# Sequence variants of a minibinder against a bacterial GIY-YIG nuclease family protein

Target, a bacterial GIY-YIG nuclease family protein: MKNVTYILKCSDNSLYTGWTNDIKHRLKMHNEGKGAKYTRGRGPVELVYLEEFDTKQEAMSKEAKIKRLTRKEKLLLIENYQQEQKLNLEH

Starting binder: QEAAEKALDAKIVDGLADYTHELEEADTLEEIEAIQKKYAKVVEIAENAPNGEYFAIFVENSIDTVKEQAKLVIAEELKKAAKKLNQ

Predicted structure:
Amino acid sequence: MKNVTYILKCSDNSLYTGWTNDIKHRLKMHNEGKGAKYTRGRGPVELVYLEEFDTKQEAMSKEAKIKRLTRKEKLLLIENYQQEQKLNLEH
Amino acid sequence: QEAAEKALDAKIVDGLADYTHELEEADTLEEIEAIQKKYAKVVEIAENAPNGEYFAIFVENSIDTVKEQAKLVIAEELKKAAKKLNQ
């Protein structure tokens, strides 16, 4: 299992930042209304950012840093991530 | 000794991760308060550690999590109270 930092876009366009060592399970929990209270009632959620780390500490550190960003900074981070994913898929 | 310090640091980080995870699932102010008490020692250790700057971002994240979760819970309780008054 890989340690990841992720951002979800909720149905109301709000952004939720988290970390996990099992992203498939964590996404399922969020969409079933069993995740964080913040995402309950704001489903379905869309995974818009994912970064993998070798250690739990790295993923948690990145999560904490992202949580302190403004919405504009988070959107820029997401945009850069999605551009990278688009380029990788086209190759 | 270095291995022991790394093992302790990992336990502190694990504790702070569990703390914020439980806080984000709390439904009531009473639950938030109980979780704060449960993890009070871990937070104290992190704040007073010789390498406290390493833990500062995790401790600050836990404080922010308490504040944000309390806002969500309070807002929901106010909605419930308002609904009951309109019965």

All structures and binding effects here are model predictions, and experiments might show otherwise.

## Trial 1: D to P at position 14

With D to P at binder position 14, the predicted association with the target deteriorates. Neither version has a reliable pose, although proline generally disrupts helices and this site lies in helix 1. The starting binder remains the parent sequence, the best design so far, on which the next edit is made.

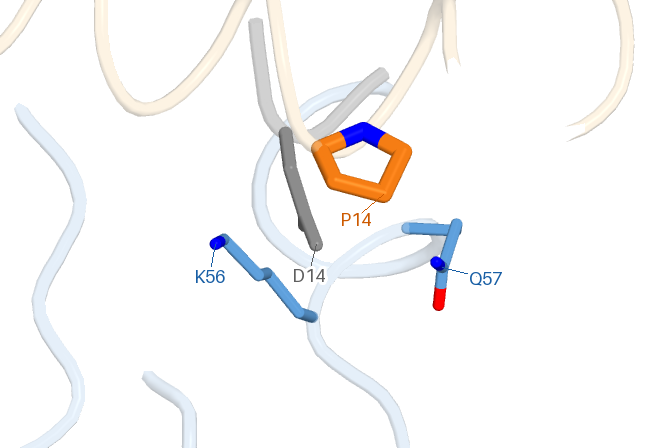
D to P at position 14, with the old side chain in gray, the new one in orange and target K56 and Q57 in blue. Each close-up shows one of several predicted models, with close polar atoms joined by dashes; some don't hold up in repeat predictions, and the text doesn't count them.

## Trial 2: I to Y at position 57

The edit is I to Y at position 57, and predicted affinity worsens. A larger aromatic side chain replaces an aliphatic one in helix 3, but the binder's placement is too uncertain for contacts to explain the result.

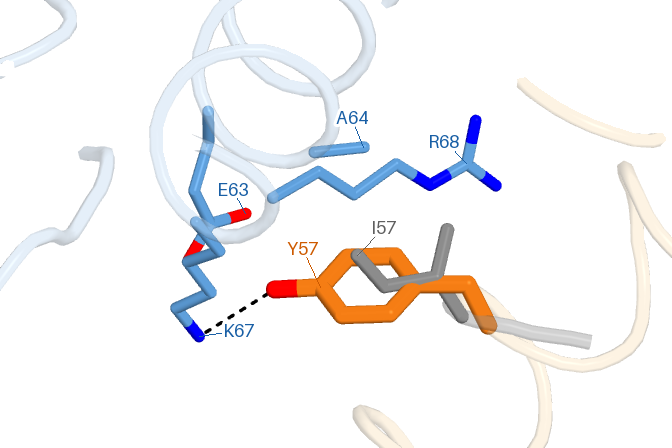
I to Y at position 57 with target E63, A64, K67 and R68, the old binder overlaid on the new pose.

## Trial 3: A to E at position 26 and L to F at position 72

The variant with A to E at position 26 and L to F at position 72 is predicted to bind more weakly. It adds charge to a loop and bulk to helix 3. No dependable pose emerges, and the two effects cannot be separated.

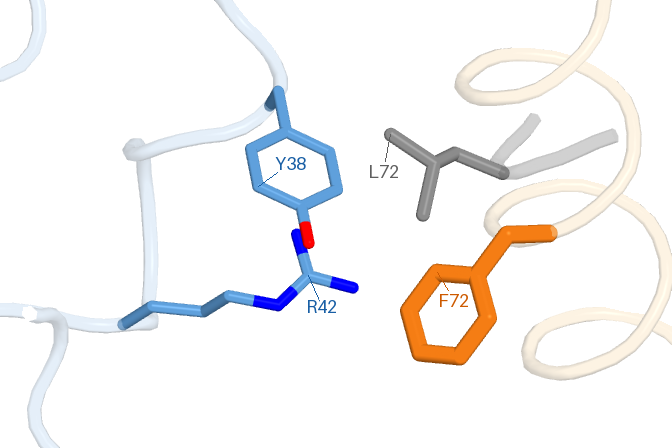
L to F at position 72 with target Y38 and R42, the old binder overlaid on the new pose.

## Trial 4: D to N at position 27

Changing D to N at position 27 hurts modelled binding. This binder loop loses a negative charge with little change in shape, but neither complex is defined well enough to identify a partner.

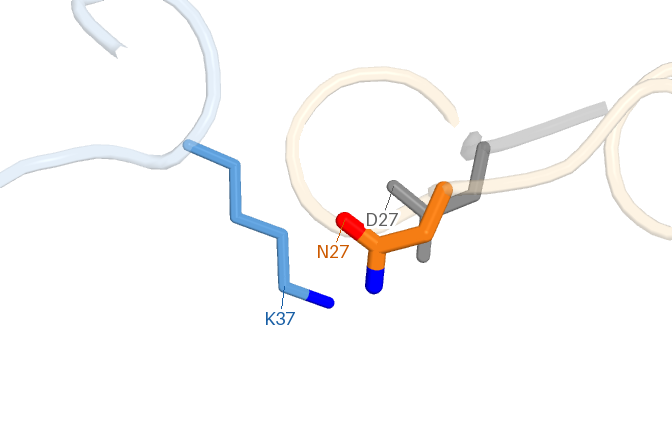
D to N at position 27 with target K37, the old binder overlaid on the new pose.

## Trial 5: D to E at position 9 and E to D at position 24

The variant carrying D to E at position 9 and E to D at position 24 is expected to be a worse binder than the parent sequence. Both helix 1 edits keep the charge and alter its reach. The poses remain uncertain and offer no explanation.

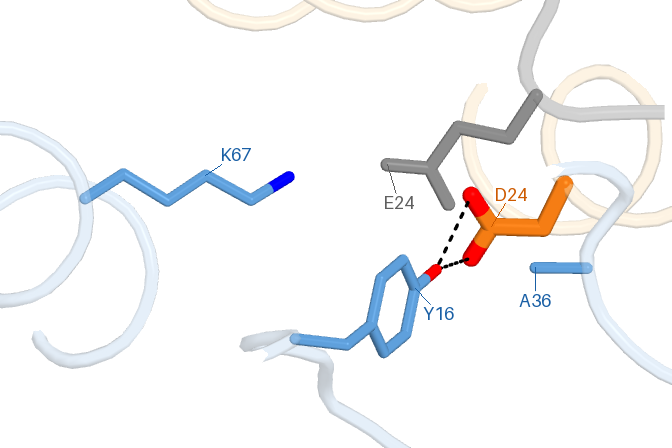
E to D at position 24 with target Y16, A36 and K67.

## Trial 6: A to G at position 17

For A to G at position 17, the model gives greatly improved binding. The binder now takes a defined pose, with its G17 grazing target W19 and M60. Glycine usually costs helix stability, so the gain suggests that even a methyl group obstructs the approach of helix 1. This variant becomes the parent sequence.

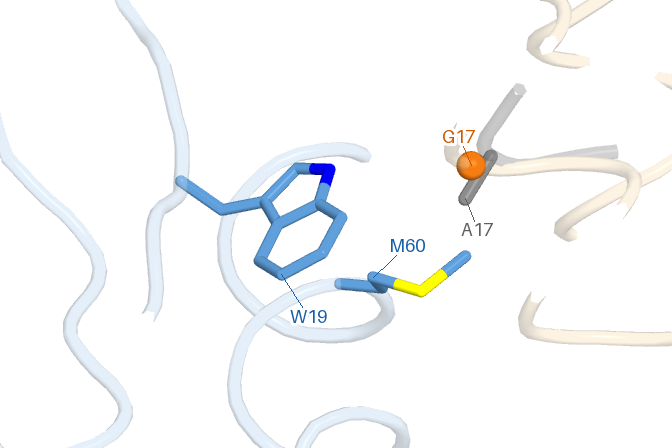
A to G at position 17 with target W19 and M60.

## Trial 7: F to L at position 58 and E to D at position 76

With F to L at position 58 and E to D at position 76, the predicted association improves greatly. In helix 3, F58 lies against target M60 and S61, whereas the smaller L58 meets only M60. Either acid at position 76 forms a salt bridge with target K37.

Elsewhere, binder V13 gains packing against target K56, and binder Y54 gains packing and a backbone hydrogen bond with target Q57. Binder E24 loses its packing against target Y16, and binder N61 its hydrogen bond to target E63. The smaller side chains may let the helices settle differently, though neither edit can be credited alone. Both are carried forward.

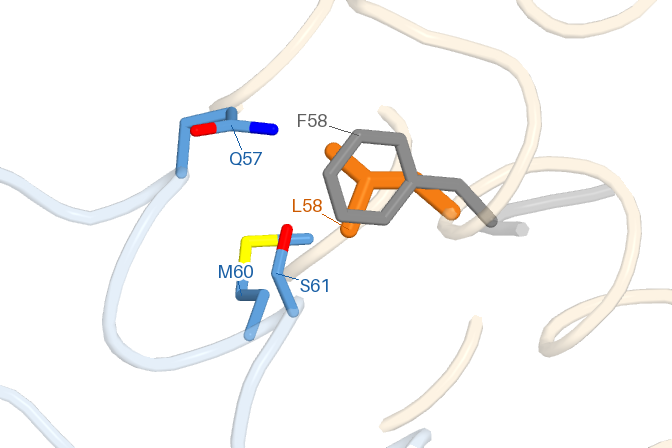
F to L at position 58 with target Q57, M60 and S61.

## Trial 8: G to I at position 17 and D to Y at position 76

The edits are G to I at position 17 and D to Y at position 76, and predicted affinity worsens sharply. The binder can no longer be placed reliably. Isoleucine plausibly crowds target W19 and M60, while tyrosine cannot replace the salt bridge to target K37.

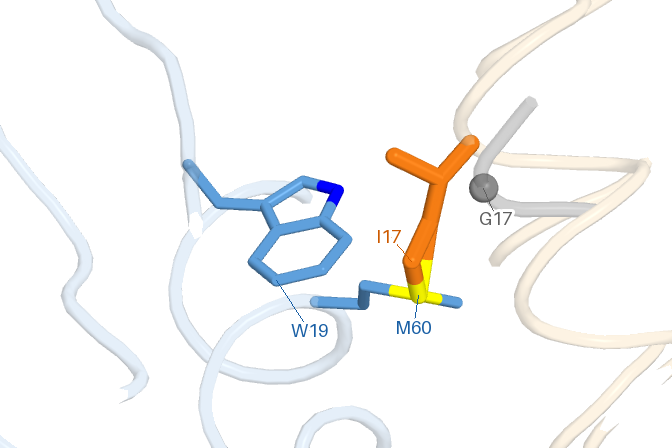
G to I at position 17 with target W19 and M60.

## Trial 9: D to L at position 14 and V to M at position 73

Overall, the variant with D to L at position 14 and V to M at position 73 is predicted to bind far more weakly. Binder D14 forms a salt bridge with target K56, which L14 only brushes. Position 73 keeps its contact with target K37, and binder H21 gains one with target R26. The lost charge pair is the likelier cause, although it is not tested alone.

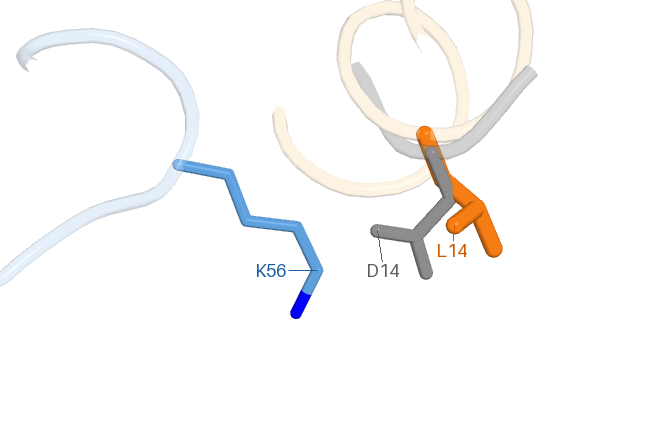
D to L at position 14 with target K56.

## Trial 10: L to W at position 72

Changing L to W at position 72 severely hurts modelled binding. Leucine rests against target K37 and Y38, while tryptophan keeps only Y38, suggesting that the large, rigid ring fits this surface poorly. A regained hydrogen bond from binder N61 to target E63 does not compensate.

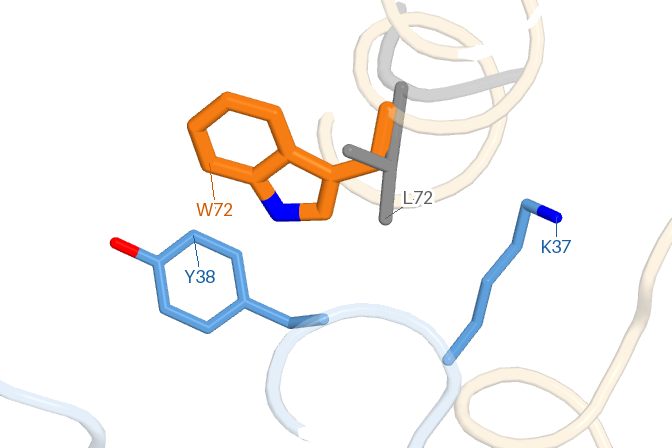
L to W at position 72 with target K37 and Y38.

## Trial 11: H to W at position 21 and L to E at position 72

The variant carrying H to W at position 21 and L to E at position 72 is expected to be a far worse binder than the parent sequence. Binder W21 keeps the packing and the backbone hydrogen bond with target W19 and reaches target T20, but loses histidine's other hydrogen bond to W19. Binder E72 trades contact with target Y38 for a salt bridge to target R42. Either loss could outweigh these gains.

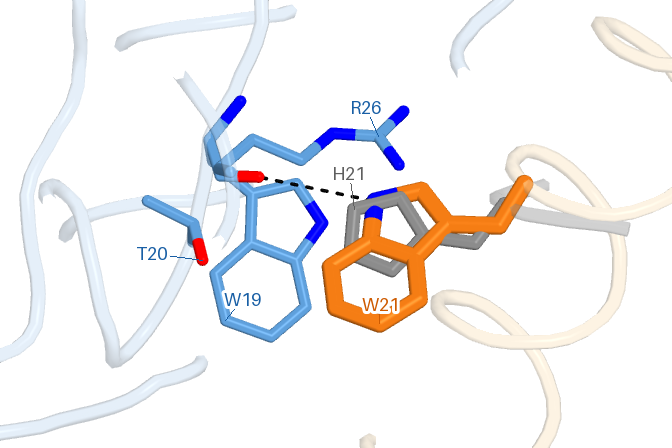
H to W at position 21 with target W19, T20 and R26.

## Trial 12: L to Y at position 16, G to F at position 17 and D to E at position 27

For L to Y at position 16, G to F at position 17 and D to E at position 27, the model gives greatly impaired binding. In the parent sequence, L16 and G17 skim target M60, and D27 pairs with target K37 and R40. The variant has no trustworthy pose, which is consistent with crowding at position 17, though the other edits may contribute.

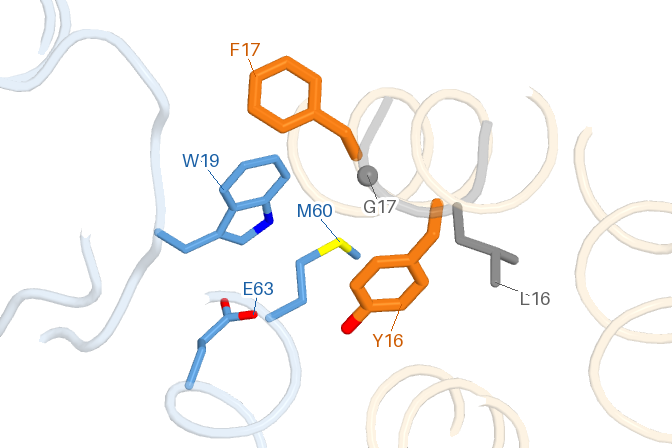
G to F at position 17 and L to Y at position 16 with target W19, M60 and E63.

## Trial 13: V to Q at position 13

With V to Q at position 13, the predicted association deteriorates sharply. Valine in helix 1 nestles against target K56, Q57 and M60, and glutamine loses the K56 contact. A compact nonpolar group probably better suits the hydrocarbon portions of these side chains.

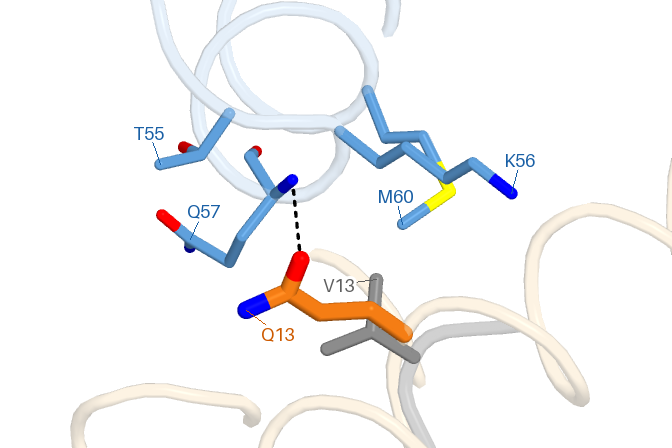
V to Q at position 13 with target T55, K56, Q57 and M60.

## Trial 14: Y to E at position 54 and D to N at position 76

The edits are Y to E at position 54 and D to N at position 76, and predicted affinity is roughly maintained. Position 54 keeps its backbone hydrogen bond to target Q57 but loses the packing, and binder N76 gives up the salt bridge to target K37. Both lost contacts may be dispensable, or offset as binder E24 regains packing against target Y16. The parent sequence is retained.

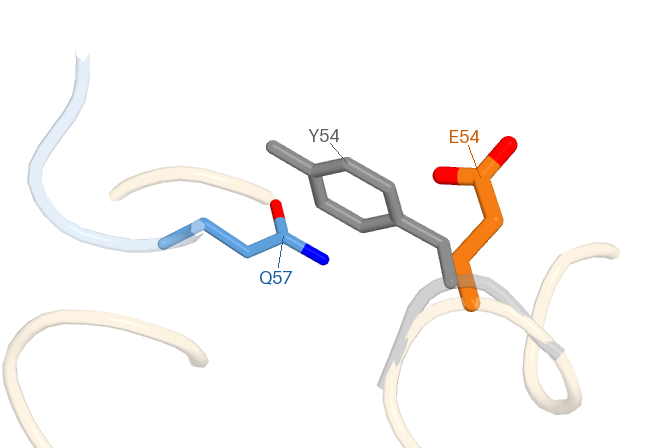
Y to E at position 54 with target Q57.

## Trial 15: T to E at position 65

The variant with T to E at position 65 is predicted to bind more weakly. This helix 3 site turns a marginal contact with target K67 into a salt bridge, but brings negative charge near target E63. Binder E24 meanwhile loses both its own bridge to K67 and its unfavorable proximity to E63, so the new pair may merely displace a better placed one.

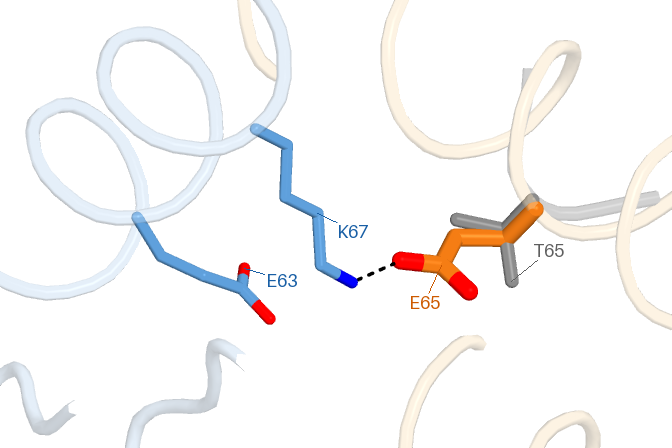
T to E at position 65 with target E63 and K67.

## Trial 16: V to T at position 13 and D to E at position 27

Changing V to T at position 13 and D to E at position 27 hurts modelled binding. Both sites keep their partners, but binder E25 loses a backbone hydrogen bond to target R40. Added polarity at position 13 or a loop shifted by the longer acid could be responsible.

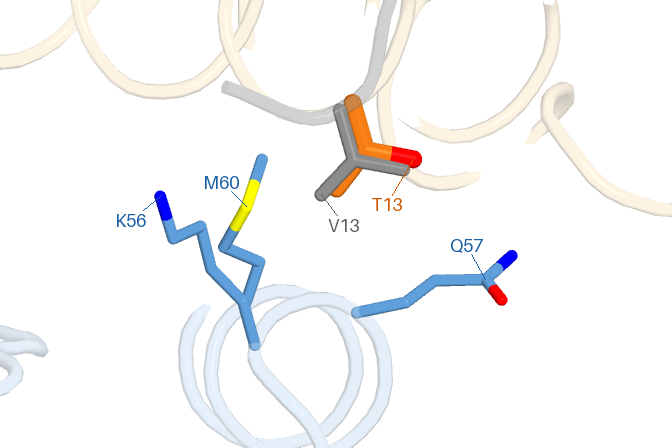
V to T at position 13 with target K56, Q57 and M60.

## Trial 17: Y to K at position 54, Q to I at position 69 and L to F at position 72

The variant carrying Y to K at position 54, Q to I at position 69 and L to F at position 72 is expected to be a far worse binder than the parent sequence. Binder K54 keeps only the backbone hydrogen bond to target Q57. Positions 69 and 72 both lose touch with target K37, and F72 lies against target Y38 and R42.

Despite new contacts elsewhere, including a hydrogen bond from binder T20 to target W19, binder E24, E25 and I57 lose interactions with target K67, R40 and S61, respectively. As with tryptophan, an aromatic ring at position 72 may shift the fit, but that edit is not isolated here.

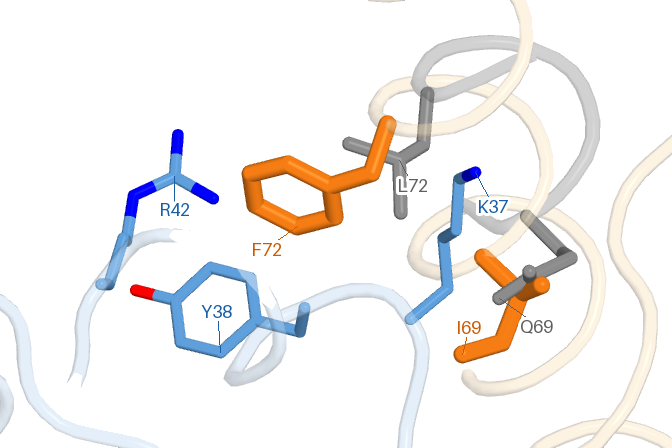
L to F at position 72 and Q to I at position 69 with target K37, Y38 and R42.

## Trial 18: Q to S at position 1, G to P at position 52 and Y to K at position 54

For Q to S at position 1, G to P at position 52 and Y to K at position 54, the model gives improved binding. Positions 1 and 52 make no persistent target contact before or after. Binder K54 retains the backbone hydrogen bond to target Q57 without tyrosine's packing, and binder D64 gains a salt bridge to target R68. Proline may stiffen the start of helix 3, but contacts at the edited sites do not explain the gain. All three edits enter the parent sequence.

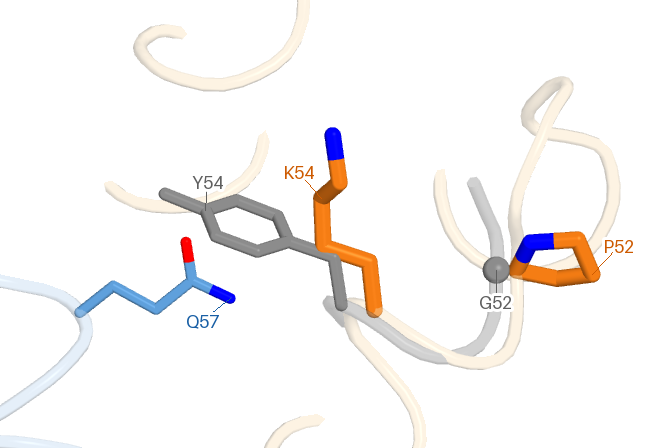
Y to K at position 54 and G to P at position 52 with target Q57.

## Trial 19: A to G at position 26, D to A at position 27 and N to H at position 61

With A to G at position 26, D to A at position 27 and N to H at position 61, the predicted association deteriorates sharply. Position 26 still grazes target K37, and binder H61 meets target K67 as well as A64. Binder A27, however, cannot keep the salt bridges to target K37 and R40. Their loss is a plausible cause, possibly compounded by a looser loop.

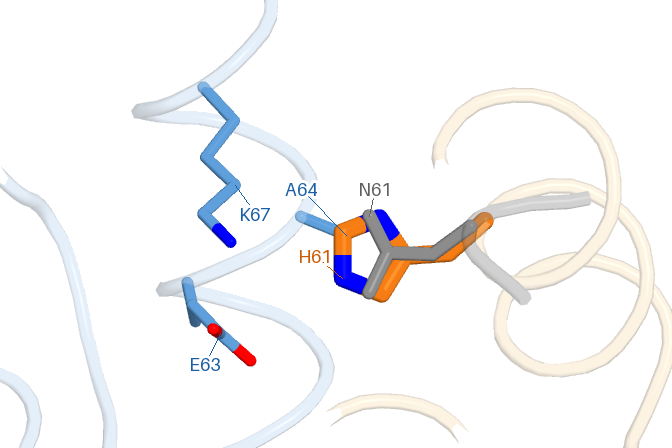
N to H at position 61 with target E63, A64 and K67.

## The final design and what the predictions favor

The best design of the series comes from trial 18: SEAAEKALDAKIVDGLGDYTHELEEADTLEEIEAIQKKYAKVVEIAENAPNPEKFAILVENSIDTVKEQAKLVIADELKKAAKKLNQ

It differs from the starting binder in carrying S1, G17, P52, K54, L58 and D76, and it is predicted to bind far better, with a confidently modelled interface.

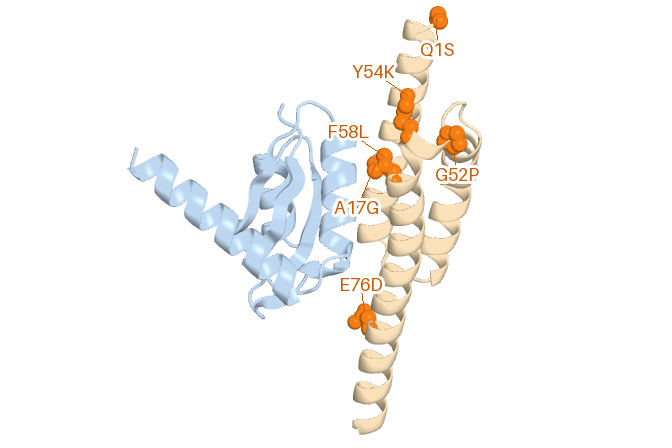
The final complex, with the target in pale blue, the binder in pale orange and side chains that differ from the start as orange spheres.

In binder helix 1, the predictions favor glycine at position 17, opposite target W19 and M60, and compact, nonpolar valine at position 13, against target K56, Q57 and M60. In helix 3, they favor leucine at position 72, spanning target K37 and Y38. Single edits support all three preferences. Less direct evidence supports binder L58 against target M60 and binder H21 hydrogen bonding to target W19. Binder I57 adds aliphatic packing against target S61, A64 and K65.

Around these contacts, the predictions favor acids facing the target's basic residues. Binder D14 pairs with target K56, and binder D27 with target K37 and R40, and variants lacking either acid fare worse. Binder E24 and E25 pair with target K67 and R26, respectively, and binder E60 and D64 with target R68. The charge at binder position 76 appears less essential, and position 54 keeps its backbone hydrogen bond with varied side chains.

The predictions argue against adding a side chain at position 17, polarity at position 13 or an aromatic ring at position 72. They also disfavor proline at position 14 and an extra acid at position 65, beside target E63.